# Shaping a nanobody interface against a HicB family antitoxin

The target was a HicB family antitoxin from a type II toxin-antitoxin system of Planctomycetia: MTDLPTTSKKDQPAFGCVVYVSRTESGRAQGRVANLDGVETEGASERDVLSTIVREVRARIAEHMEREEEVPWLDPPAEKGPGEVKRFLPLHL

The starting binder was a nanobody (VHH): QLQLVESGGGLVQAGGSMRLSCAASRNLEFFGAGWHRQAPGKQRELVAKILDDKTDYADSVKGRFTISRDNTKNTVYLQMNSLKVEDTAVYYCAAGNFGSFKTYWGQGTQVTVSS

This is the structural model for those sequences.
């Protein structure tokens, strides 16, 4: 009975990321996950950054599950910095 | 942990309006939140949900109900307009922590719409 406002009942996500996106001084996109330590990247576009982050977070989740460990989600998430915009990303396994 | 307390329910005439409130014990910025309802003899159903500024509604309430929230007051609202007898139910607030999606529920508040 886990619900998220952004999905249908059939497609309930297994997890969710909070991501802060921004621009570098050179104008490239960058992003970091706020509710899981150690996931960040830079890319040509926000789309590229978010795609990479989803892939990396899935890999981290898989590692924890293989070790029979809980994913160490941060609560509260890391604080947003200047120039960053918050994105909520639901994840399906 | 997260505690949710609903208020604002009661008796209202068909065609009337009512506003439900859900007070949370902590900030809901990183939670999805929603309202569900359960009428006698029926299964509990989703009514409205909100994540960040994105909202979604059951078809039966679109155009009549509005979900909103005020993060400075840790409160989620359901504005119900043009109420119908079939809206009679116990209304439950729910919120899920973004990450593991553990869901927390309130105790429910009764809404009774009389003809």
């Amino acid at each position: 009975m886990t619900d998220l406002p952004t999905t249908s009942k059939k497609d309930q996500p297994a997890f969710g990321c909070v991501v802060y996106v921004s621009r570098t001084e050179s104008g490239r996109a960058q992003g970091r996950v706020a509710n899981l330590d150690g996931v960040e990247t830079e890319g040509a576009s926000e789309r590229d950054v978010l795609s990479t982050i989803v892939r990396e977070v899935r890999a981290r989740i898989a590692e924890h599950m293989e070790r029979e460990e809980e994913v160490p989600w941060l609560d509260p998430p890391a604080e947003k910095g200047p120039g960053e915009v918050k994105r909520f990303l639901p994840l399906h396994l | 942990q997260l505690q949710l307390v609903e208020s604002g329910g009661g008796l209202v005439q068909a065609g009337g309006s009512m506003r439900l409130s859900c007070a949370a014990s902590r900030n809901l910025e990183f939670f999805g939140a929603g309202w569900h309802r359960q009428a006698p003899g029926k299964q509990r159903e989703l009514v409205a949900k909100i994540l960040d500024d994105k909202t979604d509604y059951a078809d039966s309430v679109k155009g009549r109900f509005t979900i909103s929230r005020d993060n400075t007051k840790n409160t989620v609202y359901l504005q119900m307009n043009s109420l119908k007898v079939e809206d009679t139910a116990v209304y439950y607030c729910a919120a899920g922590n973004f990450g593991s999606f553990k869901t927390y529920w309130g105790q429910g508040t009764q809404v009774t719409v009389s003809s």

The site combined strand residues of the target, including A14 to V18, K86 and F88 to P90, with loop residues near its N-terminus, at N35 and around D75. It offered nonpolar side chains, backbone groups available for hydrogen bonding, and charges of both signs. Residues are numbered sequentially along each chain, without an antibody numbering scheme.

All structures were computed, and the effect of each change was judged from a predicted interface, with nothing measured. Each candidate was made from the current lead, the best design up to that point, and compared with it.

## The phenylalanines facing the target's strands

The first candidate carried F98P in CDR3. In the starting design, F98 rested against target L4, G16, C17, F88, L89 and P90, and its backbone formed a hydrogen bond with target N35. The change was predicted to weaken binding greatly, and the nanobody could no longer be placed with confidence. Proline removes the aromatic ring, restricts the backbone and lacks an amide hydrogen, any of which may have mattered.

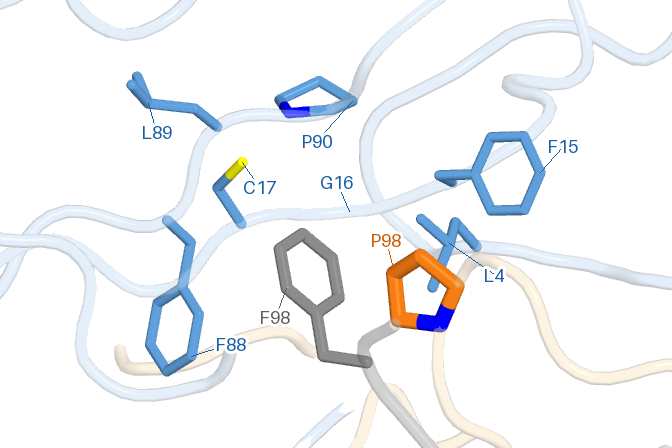
F98P laid onto the earlier design's pose near target G16, C17, F88 and P90, with the old side chain gray, the new one orange and target residues blue. In every panel, a dashed line is a polar contact in that particular model; a bond that most other predictions lack is treated as absent in the text.

F98W put a larger aromatic group among the same target residues. The modelled interaction became much weaker, with no dependable pose from which to read contacts. The space between the target's G16 and P90 probably suited a phenyl ring better than the bulkier indole.

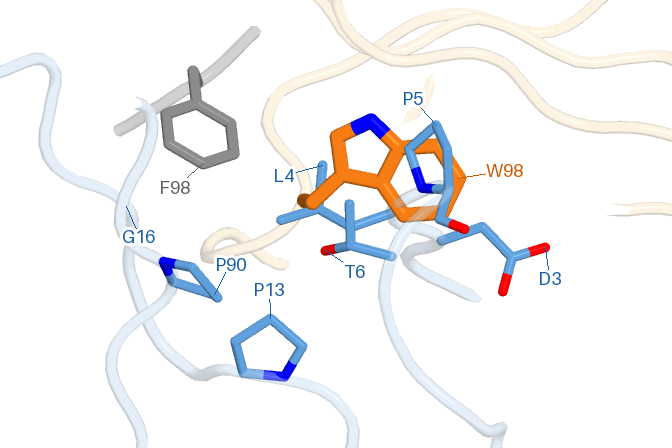
F98W laid onto the earlier design's pose, with target L4, P5, G16 and P90.

In CDR1, F30P replaced a ring that lay against target V18, P77, K86 and F88. Predicted binding fell sharply, so the starting design remained the current lead. The variant's placement was uncertain, but proline would be unlikely to cover this largely nonpolar patch and might also have bent the loop.

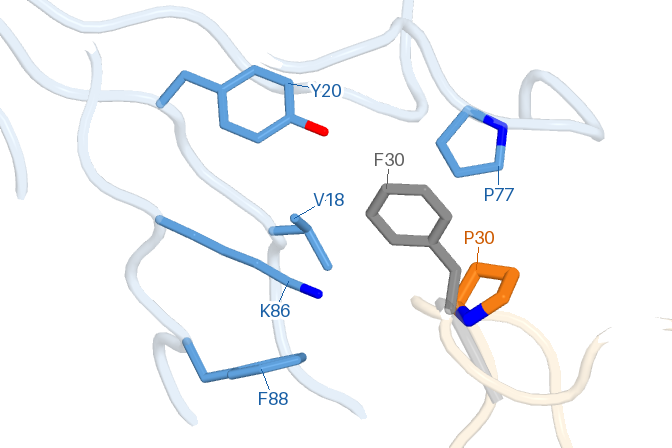
F30P beside target V18, P77, K86 and F88.

## CDR1 and CDR2 around target L4, K86 and F88

G32Y/D52E changed two loops together. G32 in CDR1 had no consistent contact with the target, while D52 in CDR2 leaned on target F88. The pair was predicted to strengthen binding, and this candidate became the current lead, carrying both changes forward.

Y32 now lay against target L4 and P5, and E52 kept the F88 contact while adding a salt bridge to target K86. The tyrosine plausibly covered nonpolar surface that glycine could not reach, and glutamate's extra methylene may have eased the approach to the lysine. Neither change was tested alone, so the gain could be credited only to the pair.

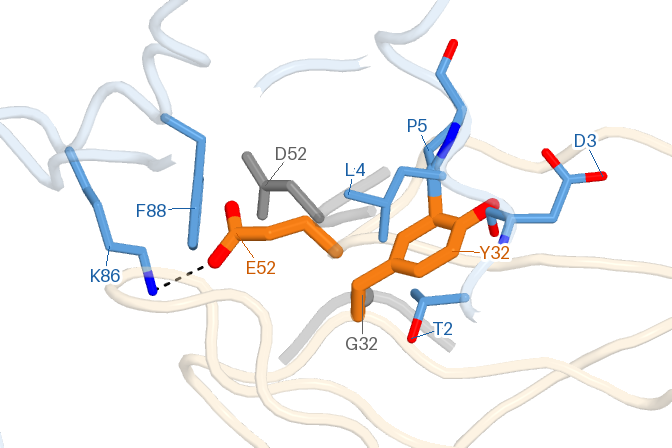
G32Y/D52E with target L4, P5, K86 and F88.

Next came L51W, at a CDR2 leucine that also touched target F88. The modelled interaction got far weaker. W51 still met F88 and reached target P90 as well, so the contacts alone did not explain the loss. One possibility is that the large ring fitted awkwardly among its neighbours. Touching more of the target did not guarantee a better prediction.

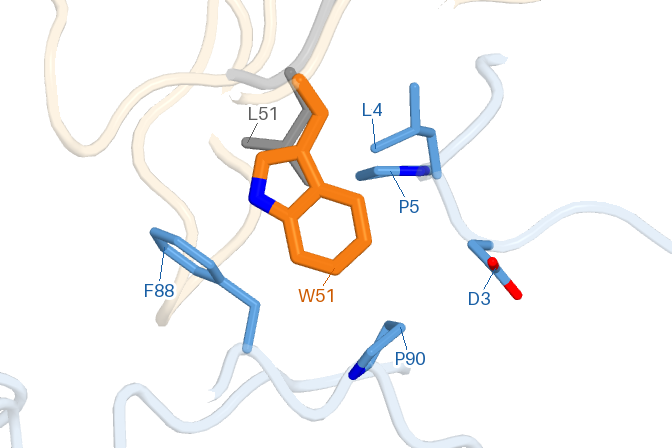
L51W with target L4, P5, F88 and P90.

F30W/E52D enlarged the ring that contacted target V18, P77, K86 and F88, and shortened the acid that paired with K86 and touched F88. This combination was predicted to weaken binding and was not kept.

W30 and D52 retained those partners, including the salt bridge, but the nanobody shifted on the target. Binder K49 gained a hydrogen bond to the backbone of target T2, while binder E29 lost its salt bridge to K86. The shift may have been the cost of accommodating a larger ring, a shorter acid or both. It also showed that aspartate at position 52 could reach K86 in a suitable pose.

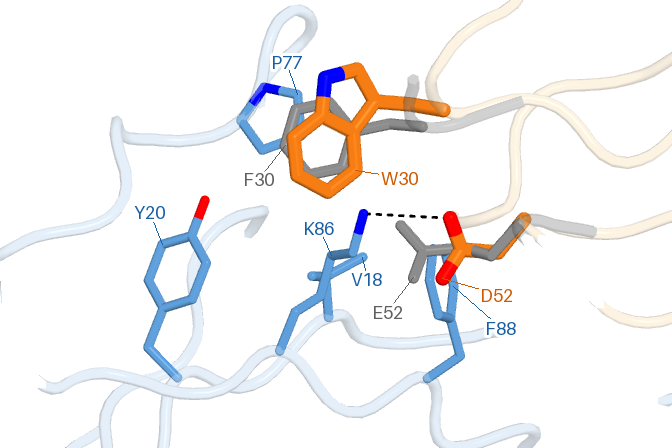
F30W/E52D with target V18, P77, K86 and F88.

## CDR3 near target G16 and D75

G99H added a side chain to a CDR3 glycine whose backbone was hydrogen-bonded to the backbone of target G16. A large loss of predicted binding followed, and no reliable arrangement of the complex emerged. Backbone pairing brings two chains close together, so histidine may have lacked room or disfavored a loop shape that glycine adopts easily.

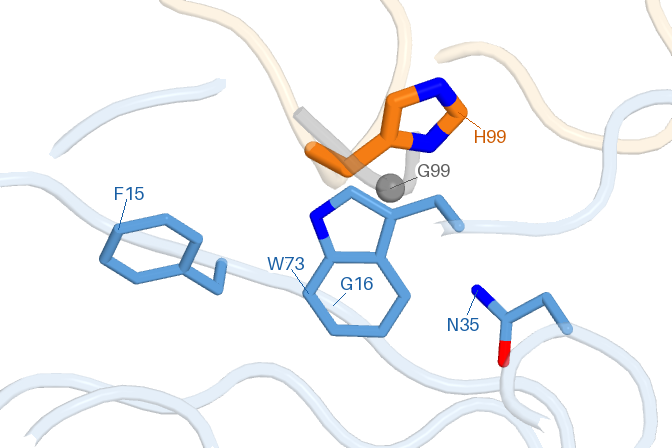
G99H near target F15, G16, N35 and W73.

Another candidate carried N97R. Binder N97 had formed a hydrogen bond with target D75 in the starting design, but only grazed it in the current lead. The change was predicted to weaken binding severely and left the pose unresolved. Although arginine can pair with aspartate, a salt bridge needs suitable geometry, and this side chain may have been too long for the position.

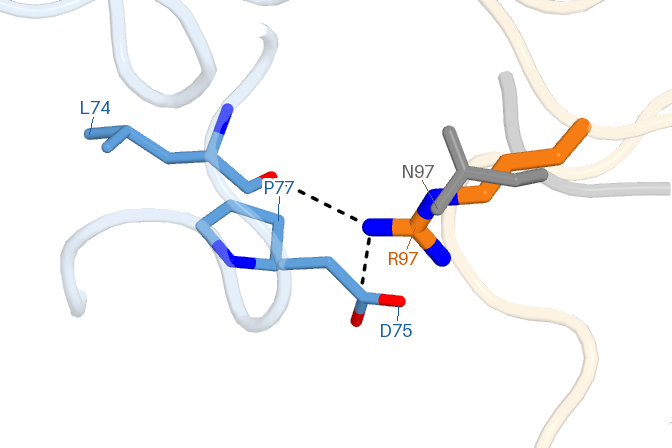
N97R near target L74, D75 and P77.

Y32M/F98V replaced two aromatic residues. Y32 had covered target L4 and P5. In the current lead, F98 shared a backbone hydrogen bond with target G16 and nestled against G16, C17, F88, L89 and P90. The modelled interaction got weaker, and the current lead was retained.

M32 touched only P5. V98 kept the backbone bond and the contact with G16, but lost the rest of the ring's partners. Reduced nonpolar coverage was a likely cause, although the loss could not be divided between the two changes.

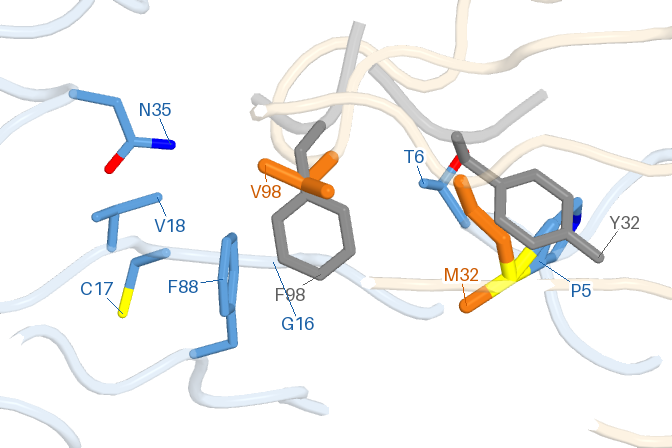
Y32M/F98V with target P5, G16, C17 and F88.

## The patch at target V18 and P77

F30L exchanged the ring lying against target V18, P77, K86 and F88 for an aliphatic side chain. Binding was predicted to be much weaker, and the model gave no trustworthy placement. Leucine is strongly hydrophobic, so the result suggested that the patch also depended on phenylalanine's reach or flat face.

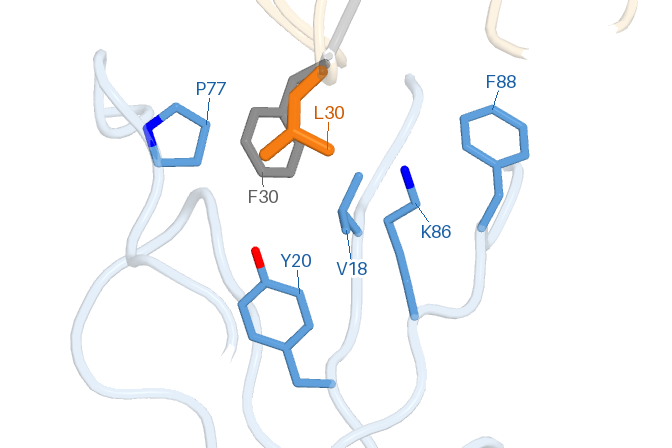
F30L with target V18, Y20, P77, K86 and F88.

F30V presented a shorter, beta-branched side chain to the same patch. Here too the modelled interaction weakened greatly, and the pose was uncertain. Proline, leucine and valine had all unsettled the complex, whereas the candidate containing tryptophan had kept the position's contacts. This pattern pointed to a preference for an aromatic ring at position 30.

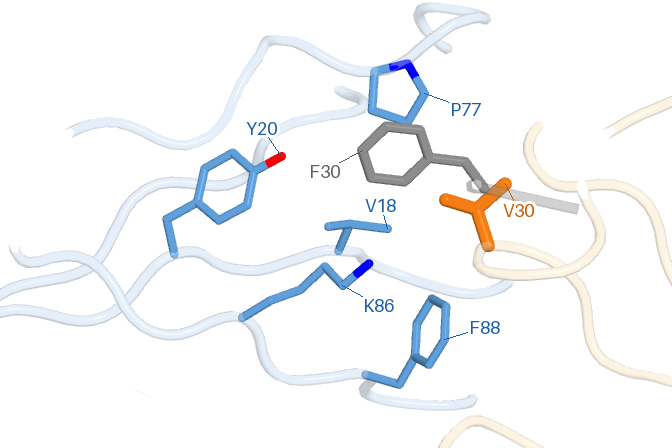
F30V with target V18, Y20, P77, K86 and F88.

## The strand surface around target F15, G16 and F88

G99Y placed a phenol ring on the residue that paired with the backbone of target G16. The change was predicted to weaken binding by a wide margin, and no convincing bound arrangement was found. As with histidine, crowding or the loss of glycine's backbone freedom was a reasonable explanation. Both replacements were bulky, so they left open whether a small side chain would fit.

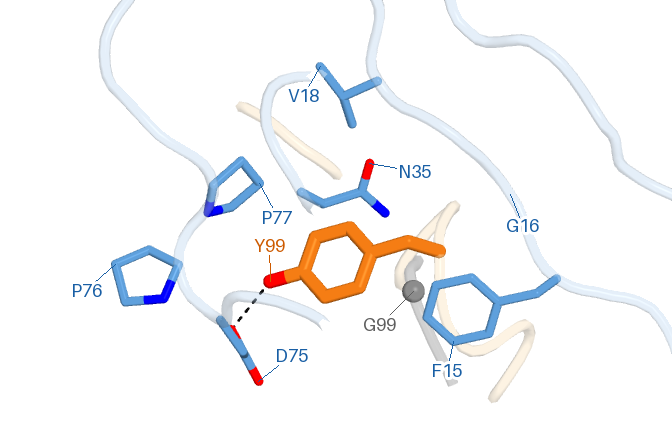
G99Y near target F15, G16, V18, N35 and D75.

L51I swapped the leucine beside target F88 for its isomer. The modelled interaction became far weaker. I51 made only glancing contact with F88, and binder F98 lost its contacts with target C17, L89 and P90. Moving the branch point closer to the backbone apparently disturbed the seating of CDR3 as well as the local fit. Together with L51W, this suggested that leucine's particular shape mattered.

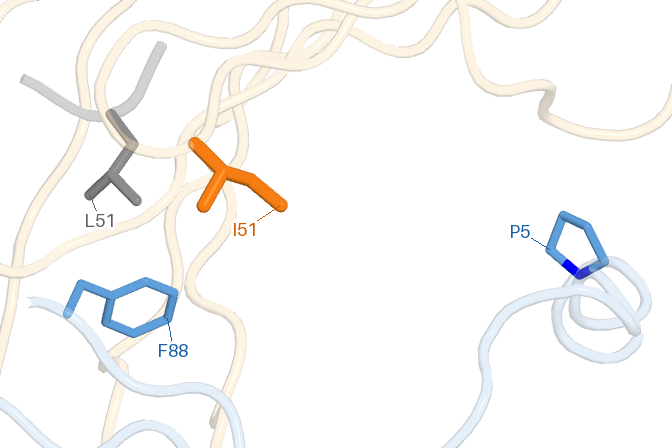
L51I with target P5 and F88.

F98W/T103R combined two CDR3 changes. F98 had its backbone bond to target G16 and its contacts with G16, C17 and F88 to P90, while T103 just brushed target T2. Predicted binding dropped steeply, and neither new side chain could be located reliably. F98W alone had produced a similar result in the starting design, so it may have been enough to explain this one. The effect of T103R remained unknown.

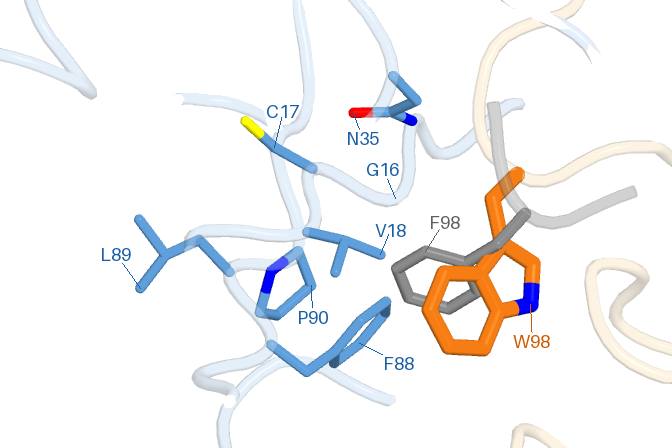
F98W with target G16, C17, V18, F88, L89 and P90.

S100V altered a CDR3 serine that lightly touched target A14, F15 and W73. It was predicted to weaken binding substantially, leaving G32Y/D52E as the current lead. V100 made firmer contact with W73 and no longer brushed A14 or F15, which hardly accounted for so large a loss. A beta-branched residue next to G99 may have strained the loop.

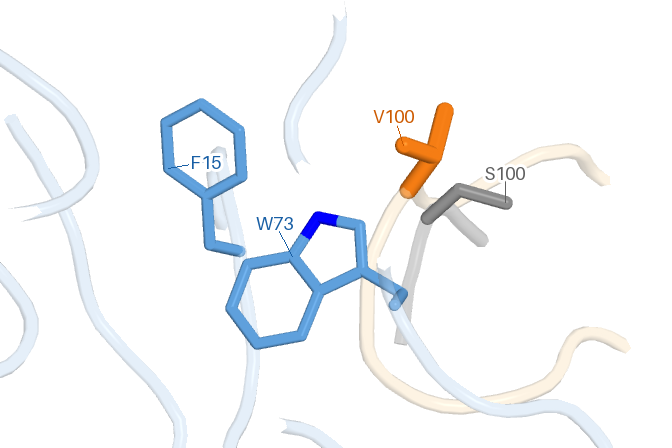
S100V beside target F15 and W73.

## The base of CDR3 near target P5

G96K introduced a long, positively charged side chain at a glycine that had no persistent contact with the target. The modelled interaction got stronger, and this candidate became the current lead. K96 had no regular target partner either, and binder F101 lost its contact with target G16, so the contacts did not explain the gain. Replacing glycine may have restricted the base of CDR3 to more favorable conformations.

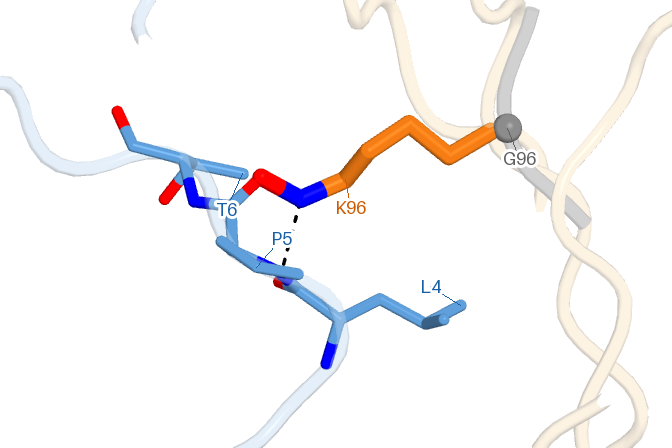
G96K near target L4, P5 and T6.

K96A trimmed that lysine, which had not engaged the target, to a methyl group. This was predicted to strengthen binding further, and the alanine was carried forward.

A96 made only light contact with target P5, but several contacts differed elsewhere. Binder Y32 regained a contact with P5 that was absent in the lysine variant, and binder N97 formed a hydrogen bond with target D75. Binder F98 reached target V18 while losing its backbone bond to G16. Since lysine and alanine both improved on glycine, the benefit probably came from shaping the loop and did not require a charge. Alanine may have done this with less crowding.

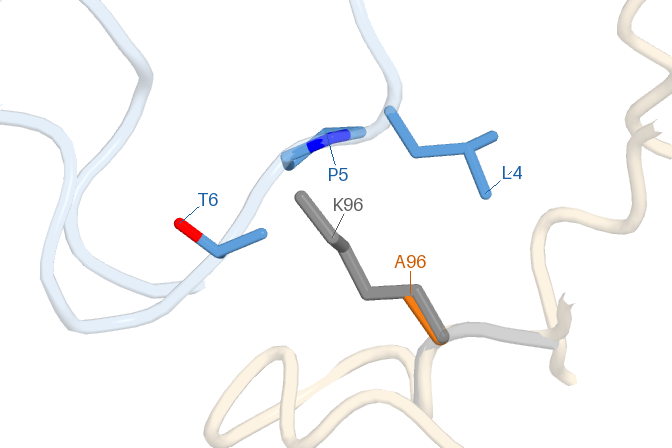
K96A near target L4, P5 and T6.

## The whole interface

The best design overall was G32Y/D52E/G96A, which was predicted to bind far more strongly than the starting nanobody and had a confidently modelled interface.

Its sequence was: QLQLVESGGGLVQAGGSMRLSCAASRNLEFFYAGWHRQAPGKQRELVAKILEDKTDYADSVKGRFTISRDNTKNTVYLQMNSLKVEDTAVYYCAAANFGSFKTYWGQGTQVTVSS

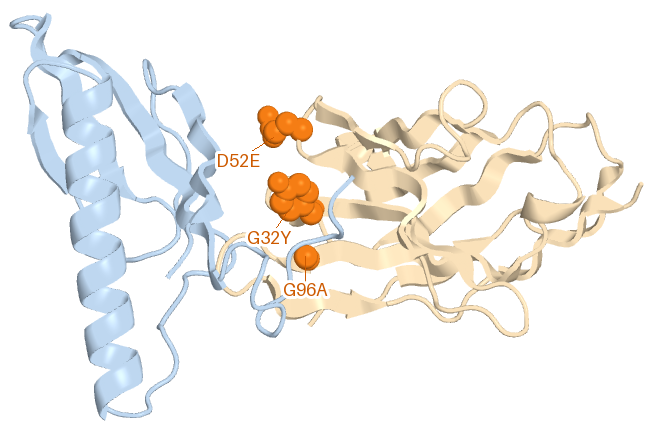
The whole final complex, with the target pale blue, the binder pale orange and the side chains changed by G32Y/D52E/G96A as orange spheres.

The predictions favored a binder built around phenylalanines at positions 30 and 98. F30 covered target V18, P77, K86 and F88, while F98 spanned target G16 to V18 and F88 to P90. Leucine was preferred at binder position 51, also against F88. Binder G99 paired with the backbone of target G16, with a small serine favored beside it, and binder F101 lay across target P5, T6 and A14 to G16.

Around this core, the favored design matched the target's charges. Binder E29 and E52 formed salt bridges with target K86, while binder R26 and N97 met target D75 through a salt bridge and a hydrogen bond. The target's N-terminal segment rested against binder Y32, H36, L46, K49 and D56. Y32 and E52 were supported as a pair, whereas R26, E29, H36, L46, K49, D56 and F101 were never varied, so their roles rested on modelled contacts alone. At position 96, alanine was the best of the residues tried.

The predictions argued against removing or enlarging the rings at positions 30 and 98, reshaping L51, or placing arginine at 97, a bulky ring at 99 or valine at 100. They favored preserving the close fit against the target's strands and making adjustments around its edges.